An arginine on a loop of the target sits at the heart of this binding site, with more arginines around it, a small hydrophobic patch on one side and a proline-rich stretch on the other. The target is a putative hydrolase of the HAD superfamily from Micromonosporaceae, and its partner is a helical minibinder of 64 residues. Every structure and every effect on binding described here is computed by a prediction model, not measured.

The target sequence: MPSYQAVLFDFFGTLTRSVQRGAAHSGVAELLGCPHETLTDVLDRTFYERATGRLGDDEATMRWLCAQAGVHPSDAVVRAAVASRHRAVRADTRLRRDAVSTLAALRRRGLRTGLISDCTHELPAFLPRLPIASLLDVRVLSVEVGRCKPDPELYLAACRRLGLAPEDCLYVGDGGSQELTGAERAGLSAARLAAPDLTEHMVFNADLDWVGPVLGSLREVLDLVDNGPVVDALPVSAGAPGADGTVFVPPAPPVSPGAARLASRTAGRRRRAARQPG

The starting binder: MKEEYKEFVRNSSKEEVIAFIESLGPDQMDDFFDMVLDELTPEEEEDLNSMQYVAVMNNPRLSA

A model of the two together, with the target as the first chain:
Amino acid sequence: MPSYQAVLFDFFGTLTRSVQRGAAHSGVAELLGCPHETLTDVLDRTFYERATGRLGDDEATMRWLCAQAGVHPSDAVVRAAVASRHRAVRADTRLRRDAVSTLAALRRRGLRTGLISDCTHELPAFLPRLPIASLLDVRVLSVEVGRCKPDPELYLAACRRLGLAPEDCLYVGDGGSQELTGAERAGLSAARLAAPDLTEHMVFNADLDWVGPVLGSLREVLDLVDNGPVVDALPVSAGAPGADGTVFVPPAPPVSPGAARLASRTAGRRRRAARQPG
Amino acid sequence: MKEEYKEFVRNSSKEEVIAFIESLGPDQMDDFFDMVLDELTPEEEEDLNSMQYVAVMNNPRLSA
Repeated sequence: MPSYQAVLFDFFGTLTRSVQRGAAHSGVAELLGCPHETLTDVLDRTFYERATGRLGDDEATMRWLCAQAGVHPSDAVVRAAVASRHRAVRADTRLRRDAVSTLAALRRRGLRTGLISDCTHELPAFLPRLPIASLLDVRVLSVEVGRCKPDPELYLAACRRLGLAPEDCLYVGDGGSQELTGAERAGLSAARLAAPDLTEHMVFNADLDWVGPVLGSLREVLDLVDNGPVVDALPVSAGAPGADGTVFVPPAPPVSPGAARLASRTAGRRRRAARQPG
Repeated sequence: MKEEYKEFVRNSSKEEVIAFIESLGPDQMDDFFDMVLDELTPEEEEDLNSMQYVAVMNNPRLSA
């Protein structure tokens, strides 16, 4: 089967862990003077309208969102809500433990790497500061392109920017926005990430009918690019009890130098000591 | 174990944490991160991810 020359990734739920809105979004609702549930309902219902970027800049999009929520705050409150929402989205966005190492491994194999994301204005603002930023050759963001998945232009724009044919590219995503079907219709190969944490992931327009290769972890993409869609039975002890169920524990870390630094840790040690049974 | 790893991350210099990560194999690195990530603040996690980046980029075996 083909030697892939690039891997293109979804961001939320794929390079990040499962995303759910956390407590920081309550602050956005407070600034806007609307109930929290009203804000989350409107955010969910309007995601694709906002993700196209066609409503204008950050403030114009927030003002439009507020109108959908039935509130009409001042320009100063809109600006504060924009800033607050940027912080909330950032706080809810946590990289997978293996995002850095997987991207680095792909690049060491000579593959190009890229990101294709349906997103609002927050992602372009913080993505350049993430440690994965230097490990991505291309970034195609719906809010900048004016289109959302599964529109073929998102995938084809990424391939063109890499100078690669779609059939030489592998798309990896958790299945939001019909993205796996969209990638195949654009001529890419696709694989679904089905990591354990994704049962809790906030997903819009899930690609339920798509069938194809499934990865249990992000790192498994390396097996796919090394061996193609059918992986040889690895000399994994298939069915070996302990090999899969054994908790692997890293070596104990070094003891921190500097007893003077322990002043702030004294309270924590007391909790541990007080809880010793027996 | 988790408490010891969290304490280490919070109270050690960046250089010390990077050196520890560099001493691990790839599976050990993944397991270490699994043990600490749930308990860190977003800011602490961002710092730890940056240290992982340095370790990985300096050590090809961590991204083999």

At the start, the binder's first two helices lie against the target's Pro250 to Pro254. Acidic side chains on helices 3 and 4 pair with target arginines, including the central Arg97, and the binder's Tyr53 rests on the hydrophobic patch. All mutations are in the binder, and each trial builds on the running best.

What happens with Glu4→Gln and Phe8→Asn, both in helix 1? Glu4 only grazes the target's Pro253, while Phe8 lies against Pro253 and Pro254. The pair is predicted to be damaging and is dropped. Neither new residue holds a contact, and as the binder shifts, its Tyr5 lets go of the target's Pro250. A small amide is probably a poor substitute for an aromatic face against proline rings.

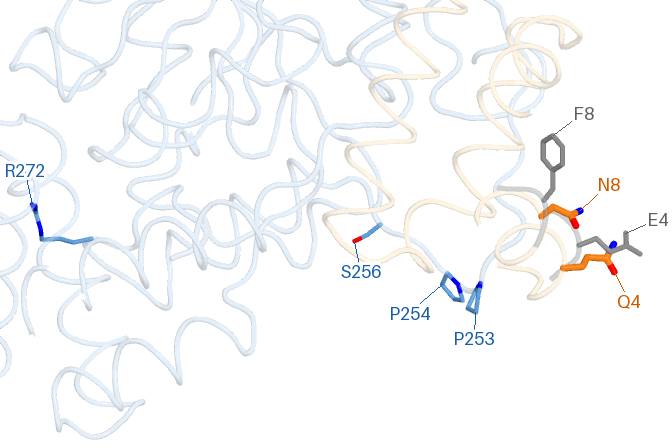
Phe8→Asn and Glu4→Gln near target Pro253 and Pro254, with old side chains in gray, new ones in orange and target residues in blue. Dashes in these pictures mark polar contacts in a single prediction; the text goes by what most predictions agree on, which may be fewer bonds.

How does the design take Phe20→Leu and Leu37→Ile? Phe20, in helix 2, covers the same two prolines, and Leu37, in helix 3, leans on the target's Arg17 and Arg97. The predicted effect is negative, so the starting design stays. Both replacements merely brush the target, and helix 3 loses packing against target Pro250 and Pro251. Either the missing ring or isoleucine's different branching could be responsible.

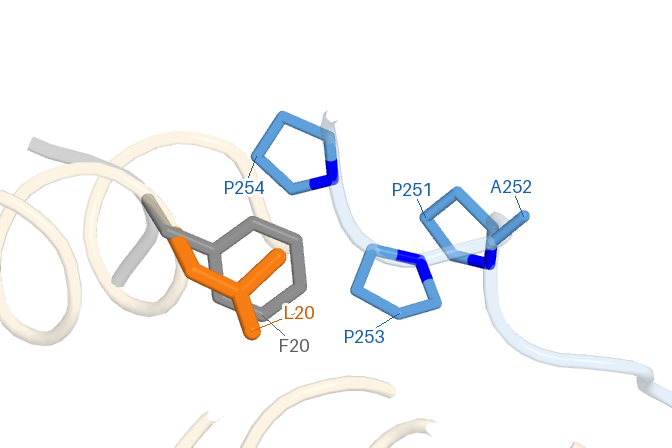
Phe20→Leu beside the target's Pro251 to Pro254.

What about two tryptophans, Phe8→Trp and Thr41→Trp? Phe8 sits on the proline pair, and Thr41, in a loop, just reaches the target's Arg94. This trial is predicted to be severely damaging and is discarded. Trp8 keeps both prolines and adds a hydrogen bond to the backbone of target Pro254, while Trp41 hardly engages. The binder shifts, however, and its Leu37 leaves the target's Arg97, so the added bulk may disturb the wider fit.

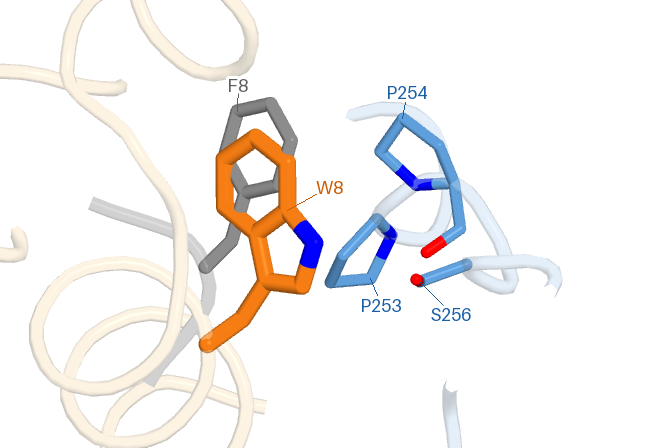
Phe8→Trp with target Pro253, Pro254 and Ser256.

What do Asn49→Gln and Ser50→Gln do in helix 4? Both original residues skim the target's Pro131, and Asn49 also skims Leu95. The change is predicted to be advantageous and becomes the running best. Gln49 hydrogen-bonds to the target backbone at Leu95, and Gln50 does so at Arg129 while resting on Pro131. The longer side chains plausibly span gaps the short ones could not, although their shares of the gain cannot be separated.

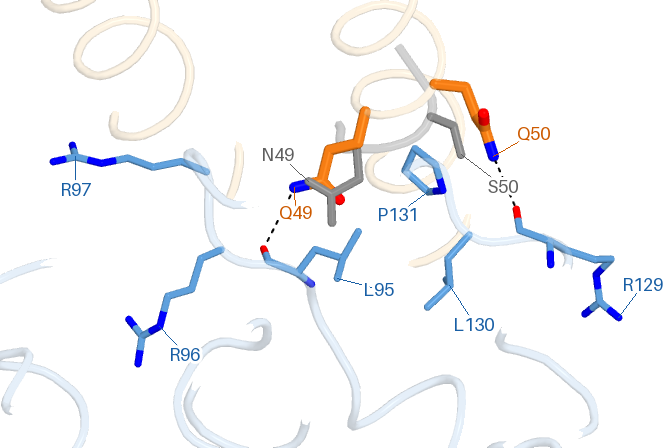
Asn49→Gln and Ser50→Gln facing target Leu95, Arg129 and Pro131.

How do two extra acids, Pro42→Asp and Gln49→Glu, fare on that helix? Pro42 nestles against the target's Ala91 and Arg94, and Gln49 holds its new backbone bond. The predicted effect is negative, and neither is kept. Yet Asp42 adds a salt bridge to target Arg94, and Glu49 still bonds to Leu95. The contacts do not explain this result.

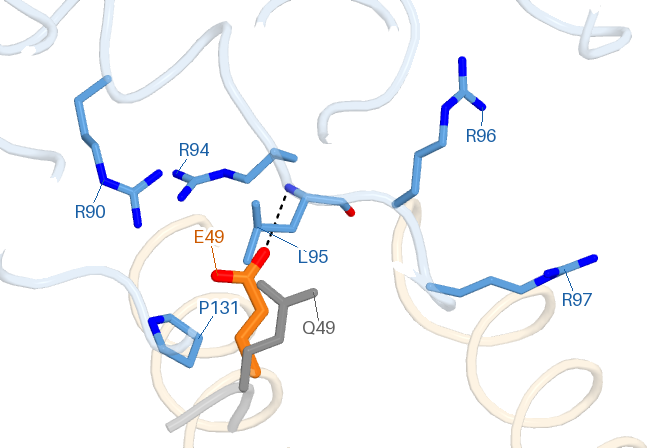
Gln49→Glu among the target's Arg94, Leu95, Arg96 and Arg97.

What follows from Phe20→Met with Tyr53→His? In the running best's shifted pose, Phe20 has no lasting contact. Tyr53, in helix 4, lies on the target's Val100, Pro131 and Leu135 and hydrogen-bonds to Ser134. The pair is predicted to be damaging and is set aside. His53 keeps the hydrogen bond but loses Pro131, and the binder's Tyr5 slips off target Pro253. The smaller ring may cover the patch less well, though Met20 could contribute too.

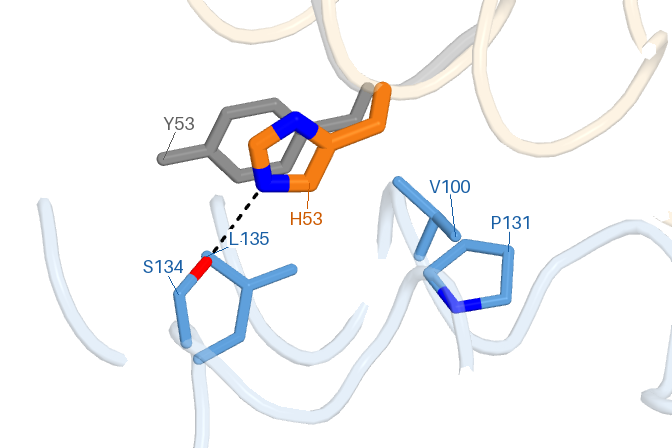
Tyr53→His against target Val100, Pro131, Ser134 and Leu135.

Where do Gln28→His and Glu46→Gln lead? Gln28, in helix 3, touches the target's Val247, and Glu46, in helix 4, forms a salt bridge with Arg90. They are predicted to be tolerated, leaving the running best in place. His28 makes only glancing contact. Gln46 hydrogen-bonds to target Arg90 and the backbone of Arg129, while the binder's Gln50 loses its hold there, so gains and losses may cancel.

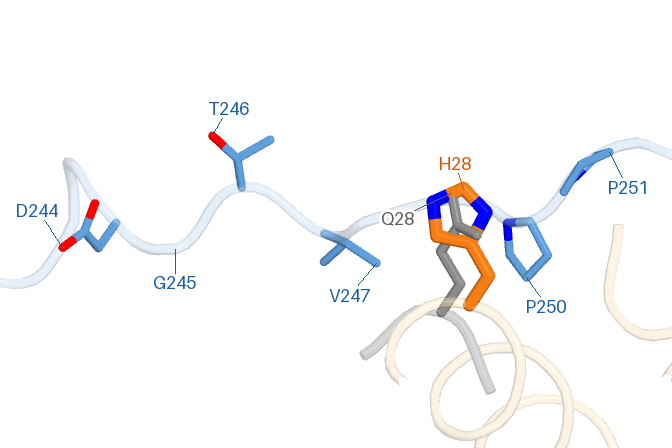
Gln28→His near the target's Val247, Pro250 and Pro251.

And Glu4→Asp with Ser23→Gly? Glu4 is at the fringe of target Pro253, and Ser23, in helix 2, has no regular partner. The predicted effect is neutral, and the pair is not adopted. Neither new residue settles on the target, which fits the idea that these positions are peripheral.

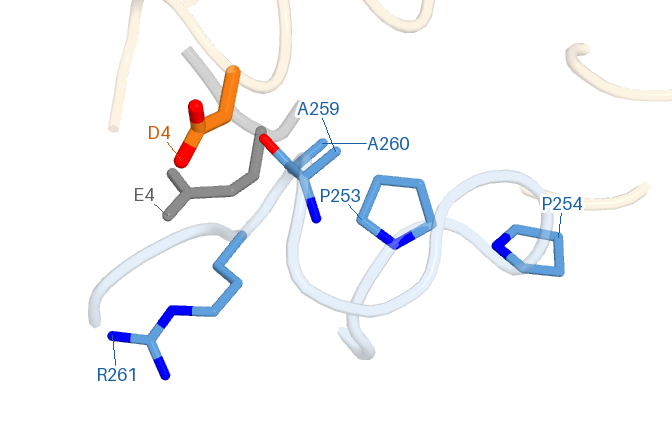
Glu4→Asp with target Pro253, Pro254 and Ala259.

What comes of Phe20→Tyr and Pro26→Ile? Phe20 still lacks a stable contact, and Pro26, early in helix 3, lightly touches the target's Arg219. The predicted effect is positive, and both mutations join the two glutamines in the running best. The binder resettles, with Tyr20 lying on target Pro253 and hydrogen-bonding to the backbone of Pro251, and Ile26 packed against Arg219. Tyrosine seems well suited here, since proline-rich chains offer rings to stack on and free carbonyls for a hydroxyl. Ile26 may equally contribute.

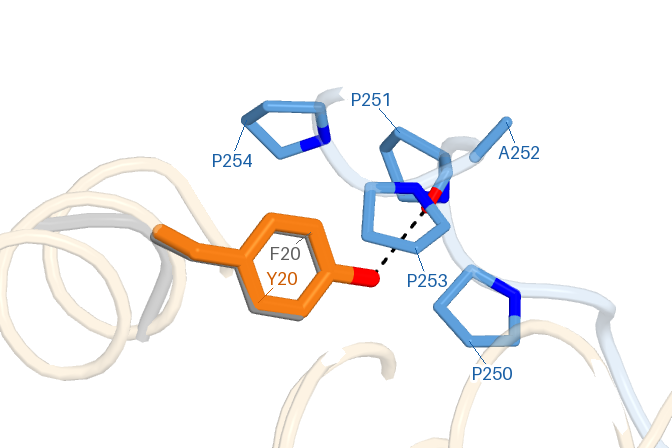
Phe20→Tyr along the target's Pro250 to Pro254, with the old binder laid onto the new pose.

What is the effect of Met29→Ala and Asp31→Ala in helix 3? Met29 grazes the target's Ser101, while Asp31 contacts Phe248 and Pro250 and hydrogen-bonds to the Phe248 backbone. The mutations are predicted to be damaging and are left behind. Ala29 has no steady contact, and Ala31 keeps the packing without the bond. The binder's Leu37 also comes away from target Arg17. Any of these losses might matter.

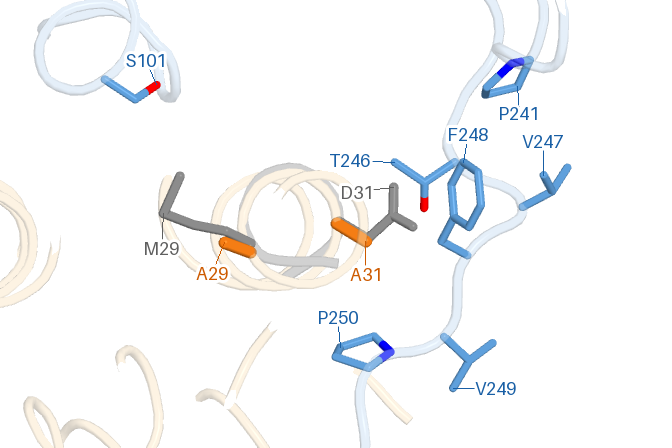
Asp31→Ala and Met29→Ala with target Ser101, Phe248 and Pro250.

What if Asp31→Ala comes with Asp27→Glu instead? Asp31 has its bond to the target's Phe248, and Asp27, a turn earlier, scarcely reaches Pro241. This combination is predicted to be tolerated, though it does not replace the running best. Ala31 again gives up the bond, but Glu27 now rests on target Phe248. Either that contact compensates, or the previous setback owed more to losing Met29.

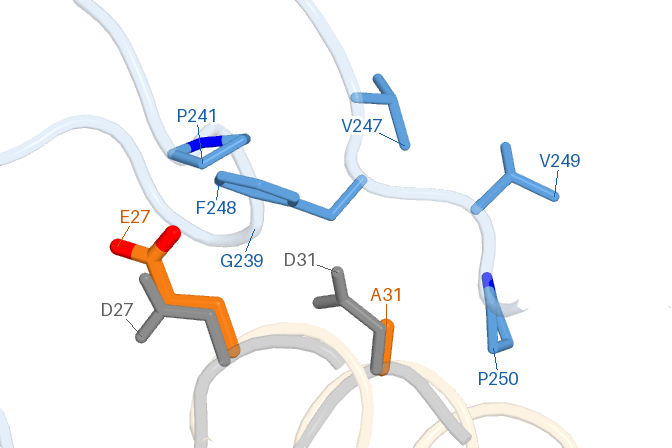
Asp31→Ala and Asp27→Glu near the target's Pro241, Phe248 and Pro250.

How does Asp27→Glu behave alongside Ser12→Phe? Ser12, in the loop after helix 1, has faint contacts with the target's Ser256, Pro257 and Arg270, as Asp27 does with Pro241. The prediction is essentially unchanged, and so is the running best. Phe12 spreads over target Pro254, Val255 and Ser256, Glu27 only brushes Phe248, and the binder's Ala64 loses a backbone bond to target Arg109. Extra contact at the edge apparently need not bring a net gain.

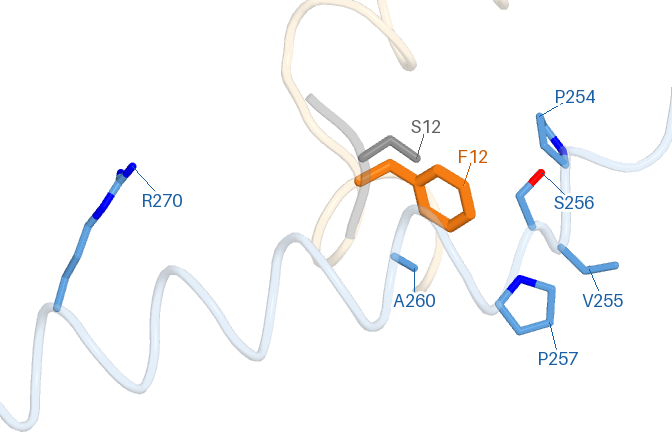
Ser12→Phe beside target Pro254, Val255 and Ser256.

What do Glu45→Gln and Tyr53→Glu bring? Glu45, in helix 4, makes salt bridges to the target's Arg17 and Arg94, and Tyr53 covers the hydrophobic patch. The predicted effect is strongly negative, and the pair is rejected. Gln45 is left barely in reach of the arginines. Glu53 bonds to target Ser134 and touches Pro131 but abandons Val100 and Leu135. Lost charge pairing and lost hydrophobic cover are both plausible causes.

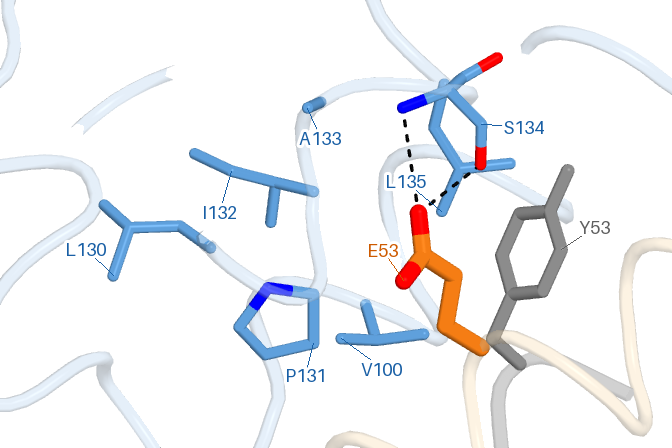
Tyr53→Glu amid the target's Val100, Pro131, Ser134 and Leu135.

And when Tyr53→Glu is paired with Phe32→Leu? Tyr53 again starts on its patch, and Phe32, in helix 3, presses on the target's Pro250. This too is predicted to be severely damaging and is not kept. Glu53 retains only target Val100, and Leu32 hardly meets Pro250. Position 53 never changes alone, but setbacks with histidine and twice with glutamate suggest that the patch prefers a large, mostly nonpolar ring.

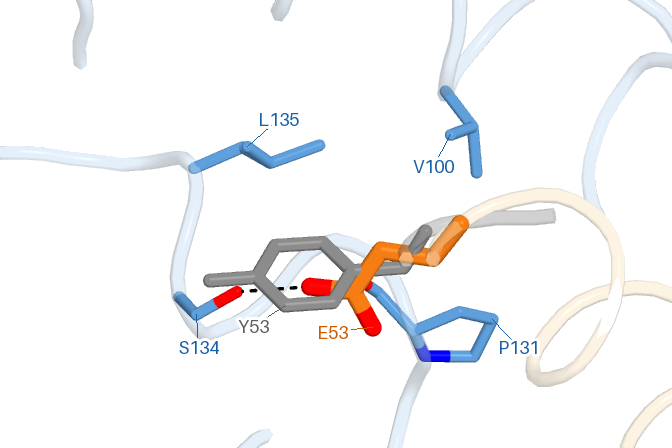
Tyr53→Glu with target Val100, Pro131, Ser134 and Leu135.

The best design overall carries Phe20→Tyr, Pro26→Ile, Asn49→Gln and Ser50→Gln. It is predicted to bind better than the start, and its interface is modelled with confidence.

Its sequence: MKEEYKEFVRNSSKEEVIAYIESLGIDQMDDFFDMVLDELTPEEEEDLQQMQYVAVMNNPRLSA

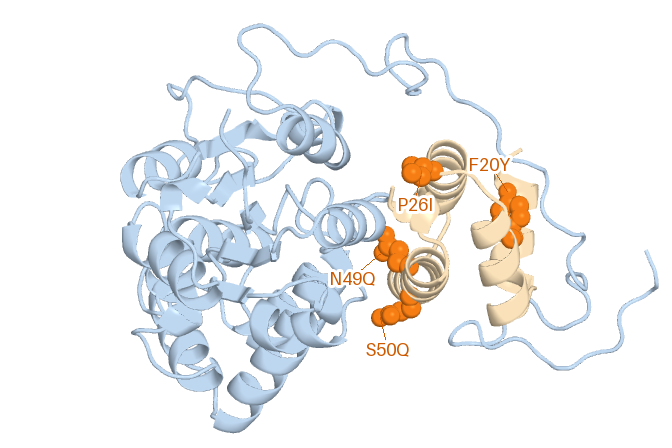
The whole final complex, with the target in pale blue, the binder in pale orange and the side chains that differ from the start as orange spheres.

So what does this target want? Along its proline-rich stretch, the predictions favor aromatic rings: the binder's Tyr5, Phe8, Tyr20 and Phe32, with both tyrosines also bonding to the target backbone. On the hydrophobic patch they favor Tyr53, accompanied by glutamines at 49 and 50 that are long enough to reach the backbone of nearby target loops. The preferred design also pairs its Asp30, Asp34, Asp38, Glu45 and Glu46 with target arginines, and packs Ile26 and Leu37 against that same basic surface.

Because the mutations come in pairs, the warnings are inferences. The clearest is against an acid at binder position 53. The predictions also disfavor the designs that shrink the rings facing the prolines, put tryptophans at 8 and 41, trim both 29 and 31 to alanine, or add acids at 42 and 49, even on a surface so rich in arginine.